# Replacements in a minibinder against a Flavobacteriaceae CBS domain-containing protein

The target is a CBS domain-containing protein from Flavobacteriaceae.

Target sequence: MEKAAFLEAHVFTDLKKIENKSTQEDIHLFSETDFQTILERVEHFGIGIFTITSWLDGKTSGVCTHEEFKRKTTDSKWYKKAFLTFKTATPAMSYTATYKVSARLLAR

Starting binder: MRRATLEQLERYLERLEREATGPRARALVRRALREFRRNPPRNRIQIFALFIQEIIALMEEEDREAARRLQ

Here is the predicted structure of the unmutated complex.
């Protein structure tokens, strides 16, 4: 199974992608509420996250990477803390992330 | 609880350049660094955000290609 197909079937299912002309075709933007659901699913599958980017009014607002937290991409503590930081600083932003889906998840 | 500074984002890209296993990802990271550095600070987060998706995707593709050559 391809990475994009896995994400669509298991992570993005039933969530609403926000259209944004500033993003590339492969960049999927989600509301704060939907991104919370994404992080829960990501943790469930053991998917890694390299970066989280926040967006406000069609423009990037901030970025976190797993490196600032000195943790692996799959360690949910970093991306949960990063998301909490974004939410408390500015409500109702939208979010993108870069994902690491292991070959084992894709093989079966 | 830290948002990445512009310096940290630049260092992250420099790390990706060192970690890239193939020439296409390495070239893309170098392009991202060049665009990042040539743009004023207010644009740099967006430059990072637009490049990082393609960089990660290309690194993963080249890692898979390298793994196949070893089999």
């Amino acid at each position: 199974m391809e990475k994009a197909a896995f994400l669509e079937a298991h992570v993005f299912t039933d969530l609403k992608k926000i259209e944004n002309k500033s993003t590339q075709e492969d960049i999927h933007l989600f509301s704060e509420t939907d991104f919370q659901t994404i992080l829960e699913r990501v943790e469930h599958f053991g998917i890694g996250i390299f970066t989280i980017t926040s967006w406000l009014d069609g423009k990037t607002s901030g970025v976190c990477t797993h490196e600032e937290f000195k943790r692996k991409t799959t360690d949910s503590k970093w991306y949960k803390k990063a998301f909490l930081t974004f939410k408390t600083a500015t409500p109702a932003m939208s979010y993108t992330a870069t994902y690491k889906v292991s070959a084992r998840l894709l093989a079966r | 609880m830290r948002r990445a500074t512009l310096e940290q984002l630049e260092r992250y890209l420099e790390r990706l350049e060192r970690e890239a296993t193939g020439p296409r990802a390495r070239a893309l990271v170098r392009r991202a660094l060049r665009e990042f550095r040539r743009n004023p600070p207010r644009n740099r987060i967006q430059i990072f955000a637009l490049f990082i998706q393609e960089i990660i995707a290309l690194m993963e593709e080249e890692d898979r290609e390298a793994a196949r050559r070893l089999q």

Every structure and binding outcome here is computed rather than measured.

## Trial 1: L9N

L9N appears highly detrimental to predicted binding. In the starting design, which is the first baseline, Leu9 on helix 1 rests against the target's Val63. With Asn there, the binder has no reliable placement, plausibly because a polar amide is a poor partner for valine. Leu9 stays.

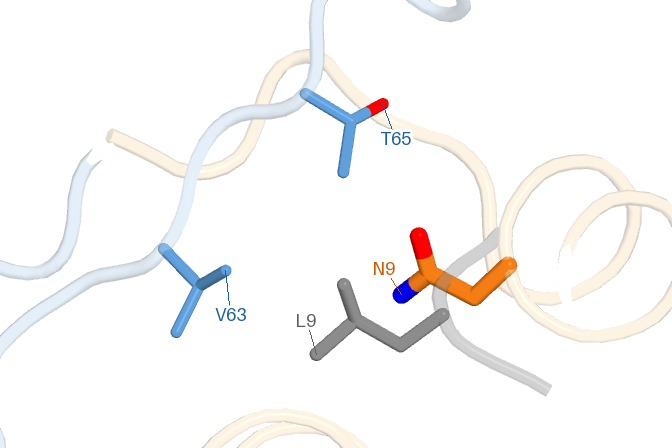
L9N beside target Val63 and Thr65, with the old side chain gray, the new one orange and target residues blue. Each close-up shows one of several predicted models, with close polar atoms joined by dashes; the text goes by what most predictions agree on, which may be fewer bonds.

## Trial 2: Y12R

After Y12R, the predicted affinity for the target is much lower. The binder's Tyr12, also on helix 1, lies across target Thr51, Thr65, His66 and Glu67, whereas the variant cannot be docked with confidence. Arg might seem a good match for Glu67, but it probably cannot replace the ring's broad, flat surface. Tyr12 is kept.

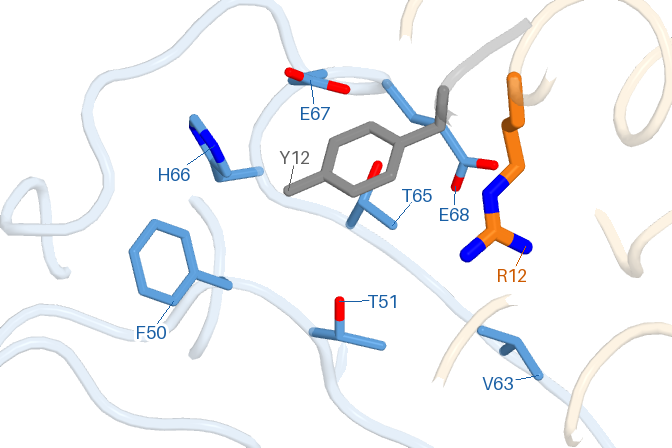
Y12R among target residues including Thr51, Thr65, His66 and Glu67.

## Trial 3: A4H/E54Q

Taken as a pair, A4H/E54Q appears binding-neutral in the prediction. Ala4, in the binder's opening loop, makes a backbone-to-backbone hydrogen bond with target Val63 and touches Glu68. His4 holds no steady contact, nor does either residue at position 54 on helix 3.

Elsewhere, binder Arg3 lets go of target Ser61 and Phe86, while binder Tyr12 and Gln53 gain hydrogen bonds to target His66 and Asp26, respectively. Such losses and gains may cancel. Neither replacement is carried forward.

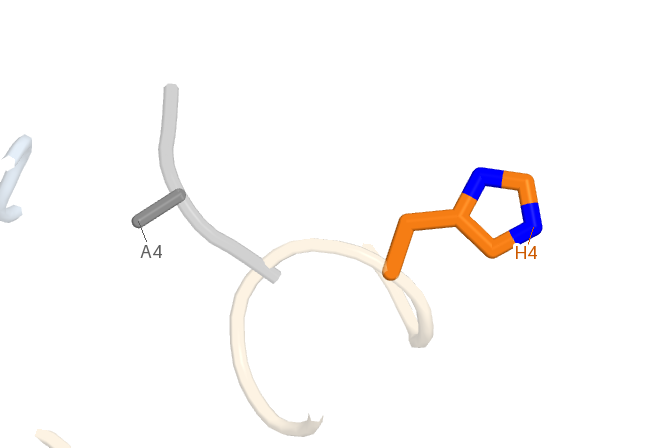
A4H, with the old binder laid onto the new pose and no target residue close enough to draw.

## Trial 4: Q53R/E54Q

Relative to the baseline, Q53R/E54Q is predicted to bind worse. Gln53 on helix 3 sits against target Ile27 and Thr98 and hydrogen-bonds to the backbone of Ala97. The variant's pose is uncertain. Since E54Q is tolerated alongside A4H, the long, charged Arg53 is the likelier cause, though it is not tested alone. The baseline stands.

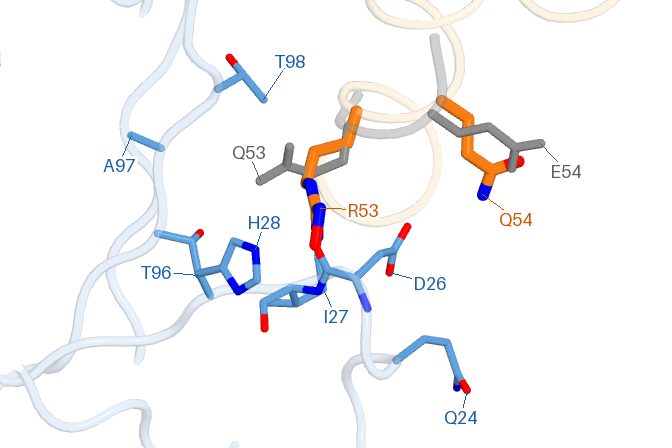
Q53R/E54Q near target Gln24, Asp26, Ile27, Ala97 and Thr98.

## Trial 5: A4V

A4V appears detrimental to modelled binding. Binder Ala4 pairs its backbone with target Val63, but with Val4 no dependable complex emerges. Size alone is an unlikely explanation, because the larger His is tolerated in A4H/E54Q. Valine's branching right next to the backbone may be what suits this loop poorly. Ala4 stays.

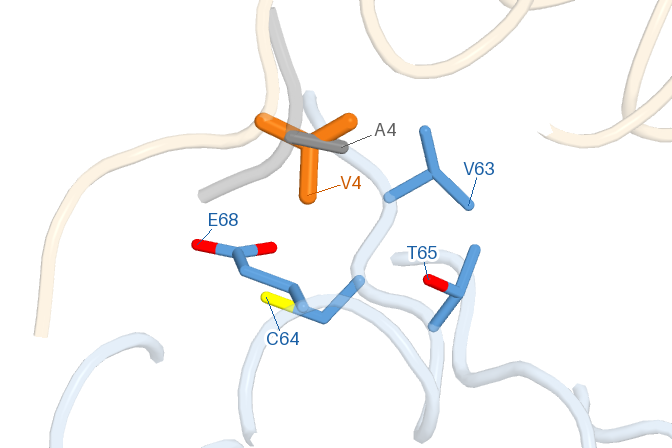
A4V beside target Val63, Cys64, Thr65 and Glu68.

## Trial 6: R3Q/L50F

After R3Q/L50F, the computed affinity is about the same. In the binder's loop, Gln3 keeps Arg3's contact with target Phe86 but loses the hydrogen bond to the Ser61 backbone. On helix 3, Leu50 only grazes the target loop around Gln24, whereas Phe50 leans on Gln24 and hydrogen-bonds to it through its own backbone. Binder Gln53 also gains a bond to the backbone of target Asp26. It looks like an even trade, and the pair is not kept.

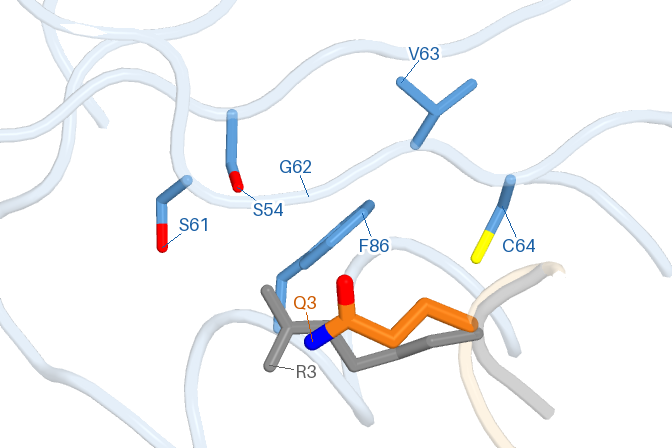
R3Q with nearby target residues, including Ser61 and Phe86.

## Trial 7: Y12L/I52V

Taken together, Y12L/I52V appears to strongly disfavor predicted binding. The binder loses the Tyr12 ring that spans target Thr51 and Thr65 to Glu67, and its Ile52, which meets target Thr98 from helix 3, is shortened. No convincing pose remains. Both new residues are hydrophobic, so lost shape and bulk may be the trouble, but their effects cannot be separated. Both are dropped.

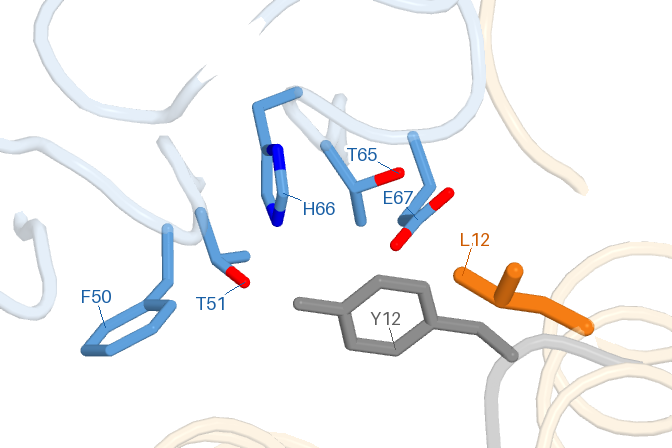
Y12L facing target Phe50, Thr51, Thr65, His66 and Glu67.

## Trial 8: E60K

Relative to the baseline, E60K is expected to bind far worse. Glu60 on helix 3 forms a salt bridge with target Lys3, and the variant finds no settled position. Reversing the charge presumably turns that attraction into repulsion between two lysines. Glu60 stays.

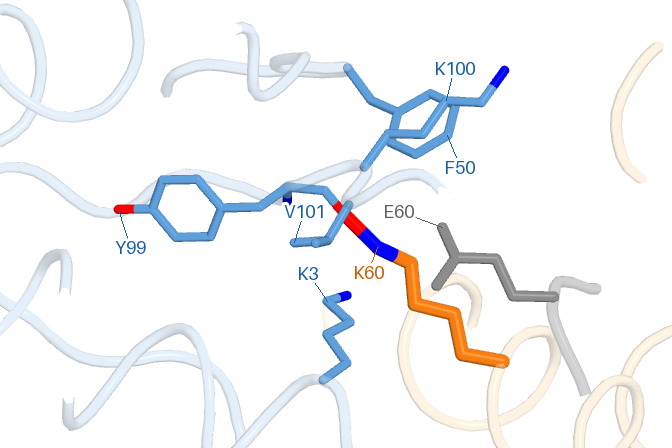
E60K near target Lys3, Phe50 and Lys100.

## Trial 9: L9N/E54H

L9N/E54H appears detrimental to predicted binding. Asn again replaces the leucine that covers target Val63, while binder Glu54 has no steady contact to lose. The drop is smaller than with L9N alone, but without a trustworthy pose the contacts cannot say why. The baseline is unchanged.

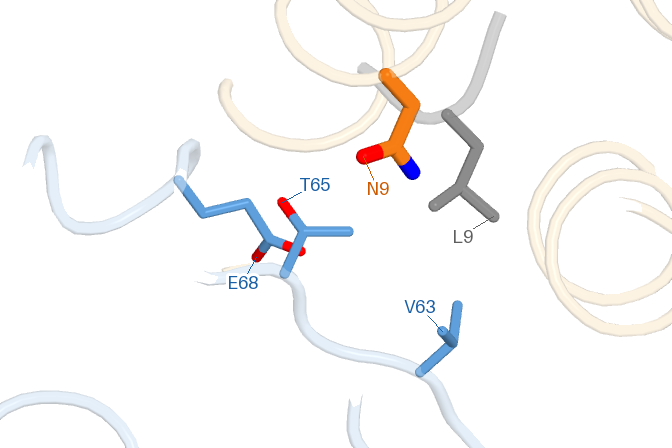
L9N with target Val63, Thr65 and Glu68.

## Trial 10: R15L/F48Y

After R15L/F48Y, the modelled affinity is much lower. Arg15 on helix 1 lies along target Glu67 and forms a salt bridge with it, and Phe48 on helix 3 presses against target Thr51 and Val63. The variant's placement is unresolved. Leu cannot pair with a charge, and Tyr may push a hydroxyl into a snug contact, so either could be responsible. Neither is kept.

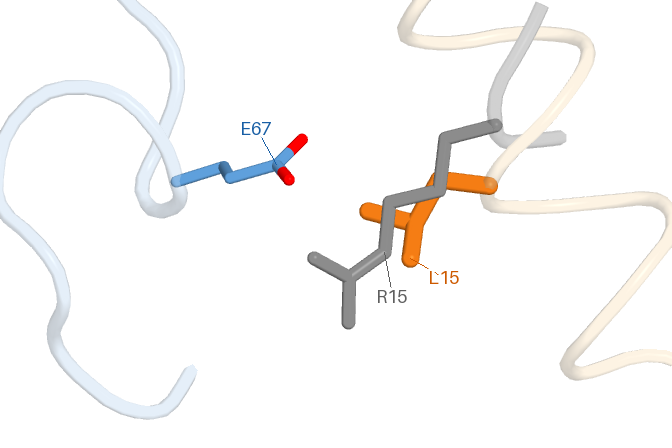
R15L opposite target Glu67.

## Trial 11: Q53Y/E60W

Taken as a pair, Q53Y/E60W appears to strongly disfavor binding in the prediction. Two polar residues on helix 3 become large aromatics, removing the amide that bonds to target Ala97 and the charge that pairs with target Lys3. The binder no longer docks reliably. The missing salt bridge is a reasonable suspect, though crowding at position 53 could contribute. The baseline holds.

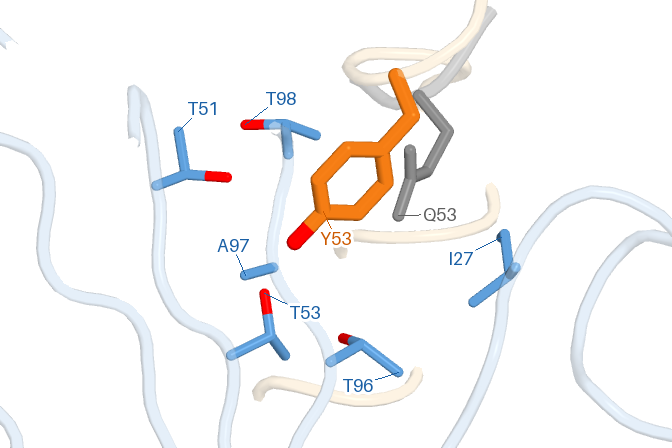
Q53Y, with the variant laid onto the earlier design's pose, near target Ile27, Ala97 and Thr98.

## Trial 12: I45H/I52K

Relative to the baseline, I45H/I52K is predicted to bind far worse. On helix 3, Ile45 contacts target Thr60 and Gly62, and Ile52 contacts target Thr98. No clear binding arrangement survives the change. Burying polar or charged groups against these strands is probably costly, but neither replacement can be singled out, and both are discarded.

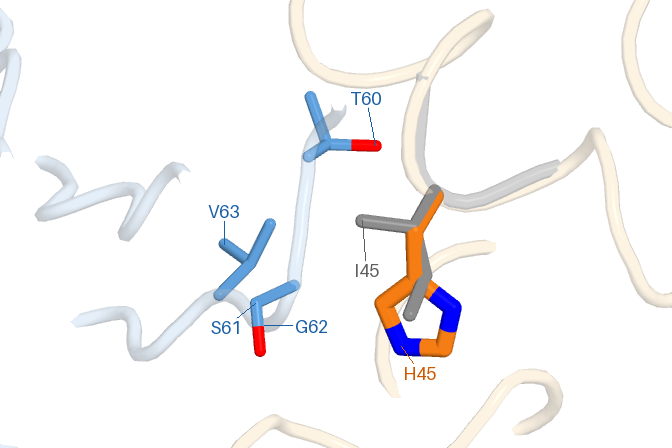
I45H, with the variant laid onto the earlier design's pose, beside target Thr60 through Val63.

## Trial 13: F48L

F48L appears highly detrimental to computed binding. Binder Phe48 covers target Thr51 and Val63, which binder Tyr12 and Leu9 respectively also touch. With Leu, the pose becomes unreliable. Hydrophobicity alone seems insufficient here, and the ring probably fills out this cluster in a way leucine cannot. Phe48 stays.

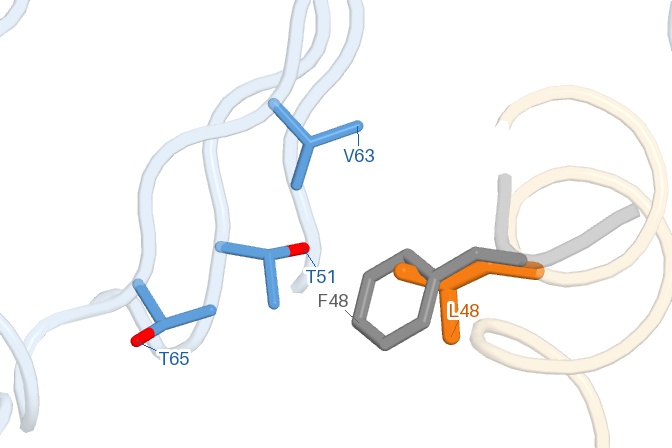
F48L over target Thr51, Val63 and Thr65.

## Trial 14: I45A

After I45A, the predicted affinity for the target is higher. Binder Ile45 presses on target Thr60 and Gly62, whereas Ala45 only brushes Thr60 and Val63. The gains come elsewhere: binder Ala49 now meets target Trp55, and binder Gln53 hydrogen-bonds to the backbone of target Asp26 while leaving Thr98. Binder Gln46 swaps a bond from its own backbone to target Thr60 for one to that residue's backbone.

A smaller side chain may let helix 3 settle more comfortably against the target. I45A enters the baseline.

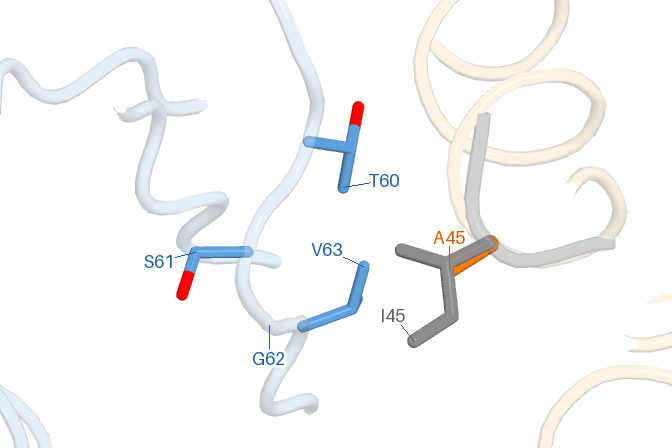
I45A beside target Thr60, Ser61, Gly62 and Val63.

## Trial 15: E54R

Taken on its own, E54R appears to favor predicted binding. In the I45A baseline, binder Glu54 hardly reaches target Gln24. Arg54 hydrogen-bonds to Gln24 and forms a salt bridge with target Asp26. A long, positive side chain likely suits this acidic loop better than another carboxylate does. E54R is carried forward with I45A.

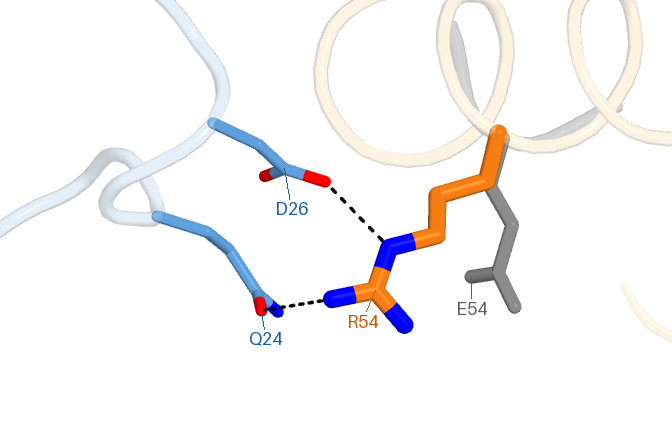
E54R with target Gln24 and Asp26.

## Trial 16: R3A/Q53T

Relative to the baseline, R3A/Q53T is expected to bind better. Binder Ala3 gives up Arg3's hydrogen bond to the backbone of target Ser61 and just skims Gly62 to Cys64 and Phe86. Binder Thr53 loses Gln53's bond to the backbone of target Asp26, but nestles against both Asp26 and Ile27.

Two hydrogen bonds disappear, so the contacts do not readily explain the gain. Compact side chains may fit with less loss of flexibility, although neither replacement can take the credit alone. Both join the baseline.

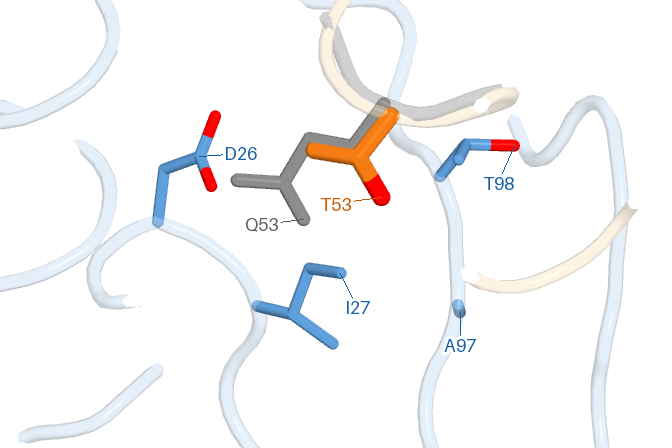
Q53T among target Asp26, Ile27, Ala97 and Thr98.

## Trial 17: R44A

R44A appears highly detrimental to modelled binding. Neither Arg nor Ala at this helix 3 position holds a steady contact with the target. Even so, binder Gln46 and Leu50 lose touch with target Trp55 and Thr23, respectively, while binder Glu60 adds packing against target Lys3. The effect seems indirect, perhaps because Arg44 helps position the helix. Arg44 stays.

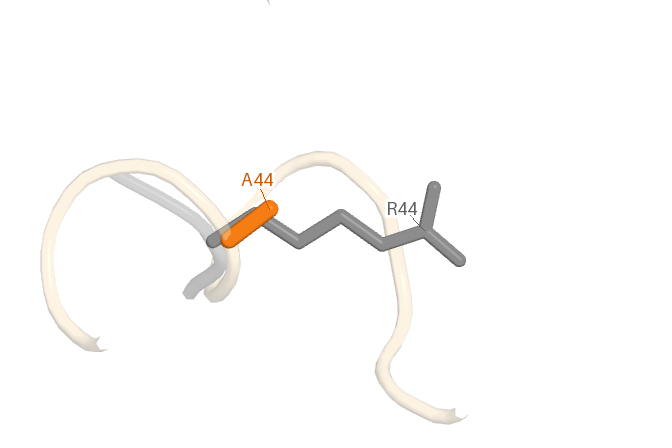
R44A, with no target residue near enough to be drawn.

## Trial 18: R15Q/E60P

After R15Q/E60P, the predicted affinity is much lower. The pair removes the binder charges that form salt bridges with target Glu67 and Lys3, and the variant cannot be placed with any certainty. Proline, which lacks a backbone NH, may also distort helix 3. These effects cannot be separated, and the pair is not kept.

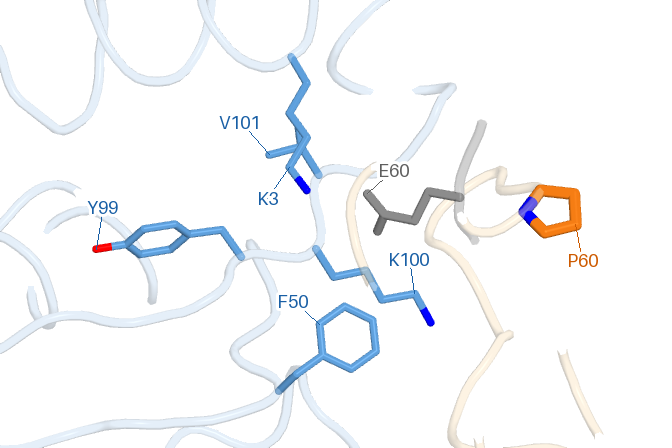
E60P near target Lys3, Phe50 and Tyr99 through Val101.

## The final design: R3A/I45A/Q53T/E54R

The best design overall carries R3A/I45A/Q53T/E54R. It is predicted to bind far better than the start, and its interface is modelled with confidence.

Final binder: MRAATLEQLERYLERLEREATGPRARALVRRALREFRRNPPRNRAQIFALFITRIIALMEEEDREAARRLQ

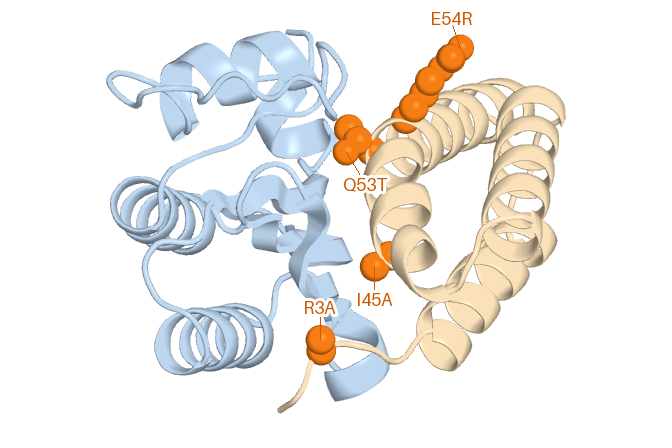
The whole final complex, with the target pale blue, the binder pale orange and the side chains that differ from the start as orange spheres.

## What this target wants from a binder

The predictions favor a hydrophobic cluster over target Thr51, Val63 and Thr65, supplied by binder Leu9 and the rings of Tyr12 and Phe48. They also favor complementary charges around it, most clearly binder Glu60 facing target Lys3. Binder Arg15 pairs with target Glu67, though it is never replaced alone. Arg at binder position 54 helps near target Asp26, but its salt bridge is not among the final design's steady contacts.

Along helix 3, the predictions prefer a small Ala45, with Gln46 and Ala49 meeting target Trp55, and a compact Thr53, which is tested only together with Ala3. Binder Leu50, Ile52 and Ile56 add nonpolar contacts with target Thr23, Thr98 and Phe50. In the binder's opening loop, Ala4 pairs with the backbone of target Val63, and Met1 rests on target Glu68 and Phe69.

The binder replacements to avoid, on these predictions, are Asn at 9, loss of the ring at 12 or 48, a positive charge at 60 and a branched Val at 4. They also favor keeping Arg44, even though it makes no steady contact with the target.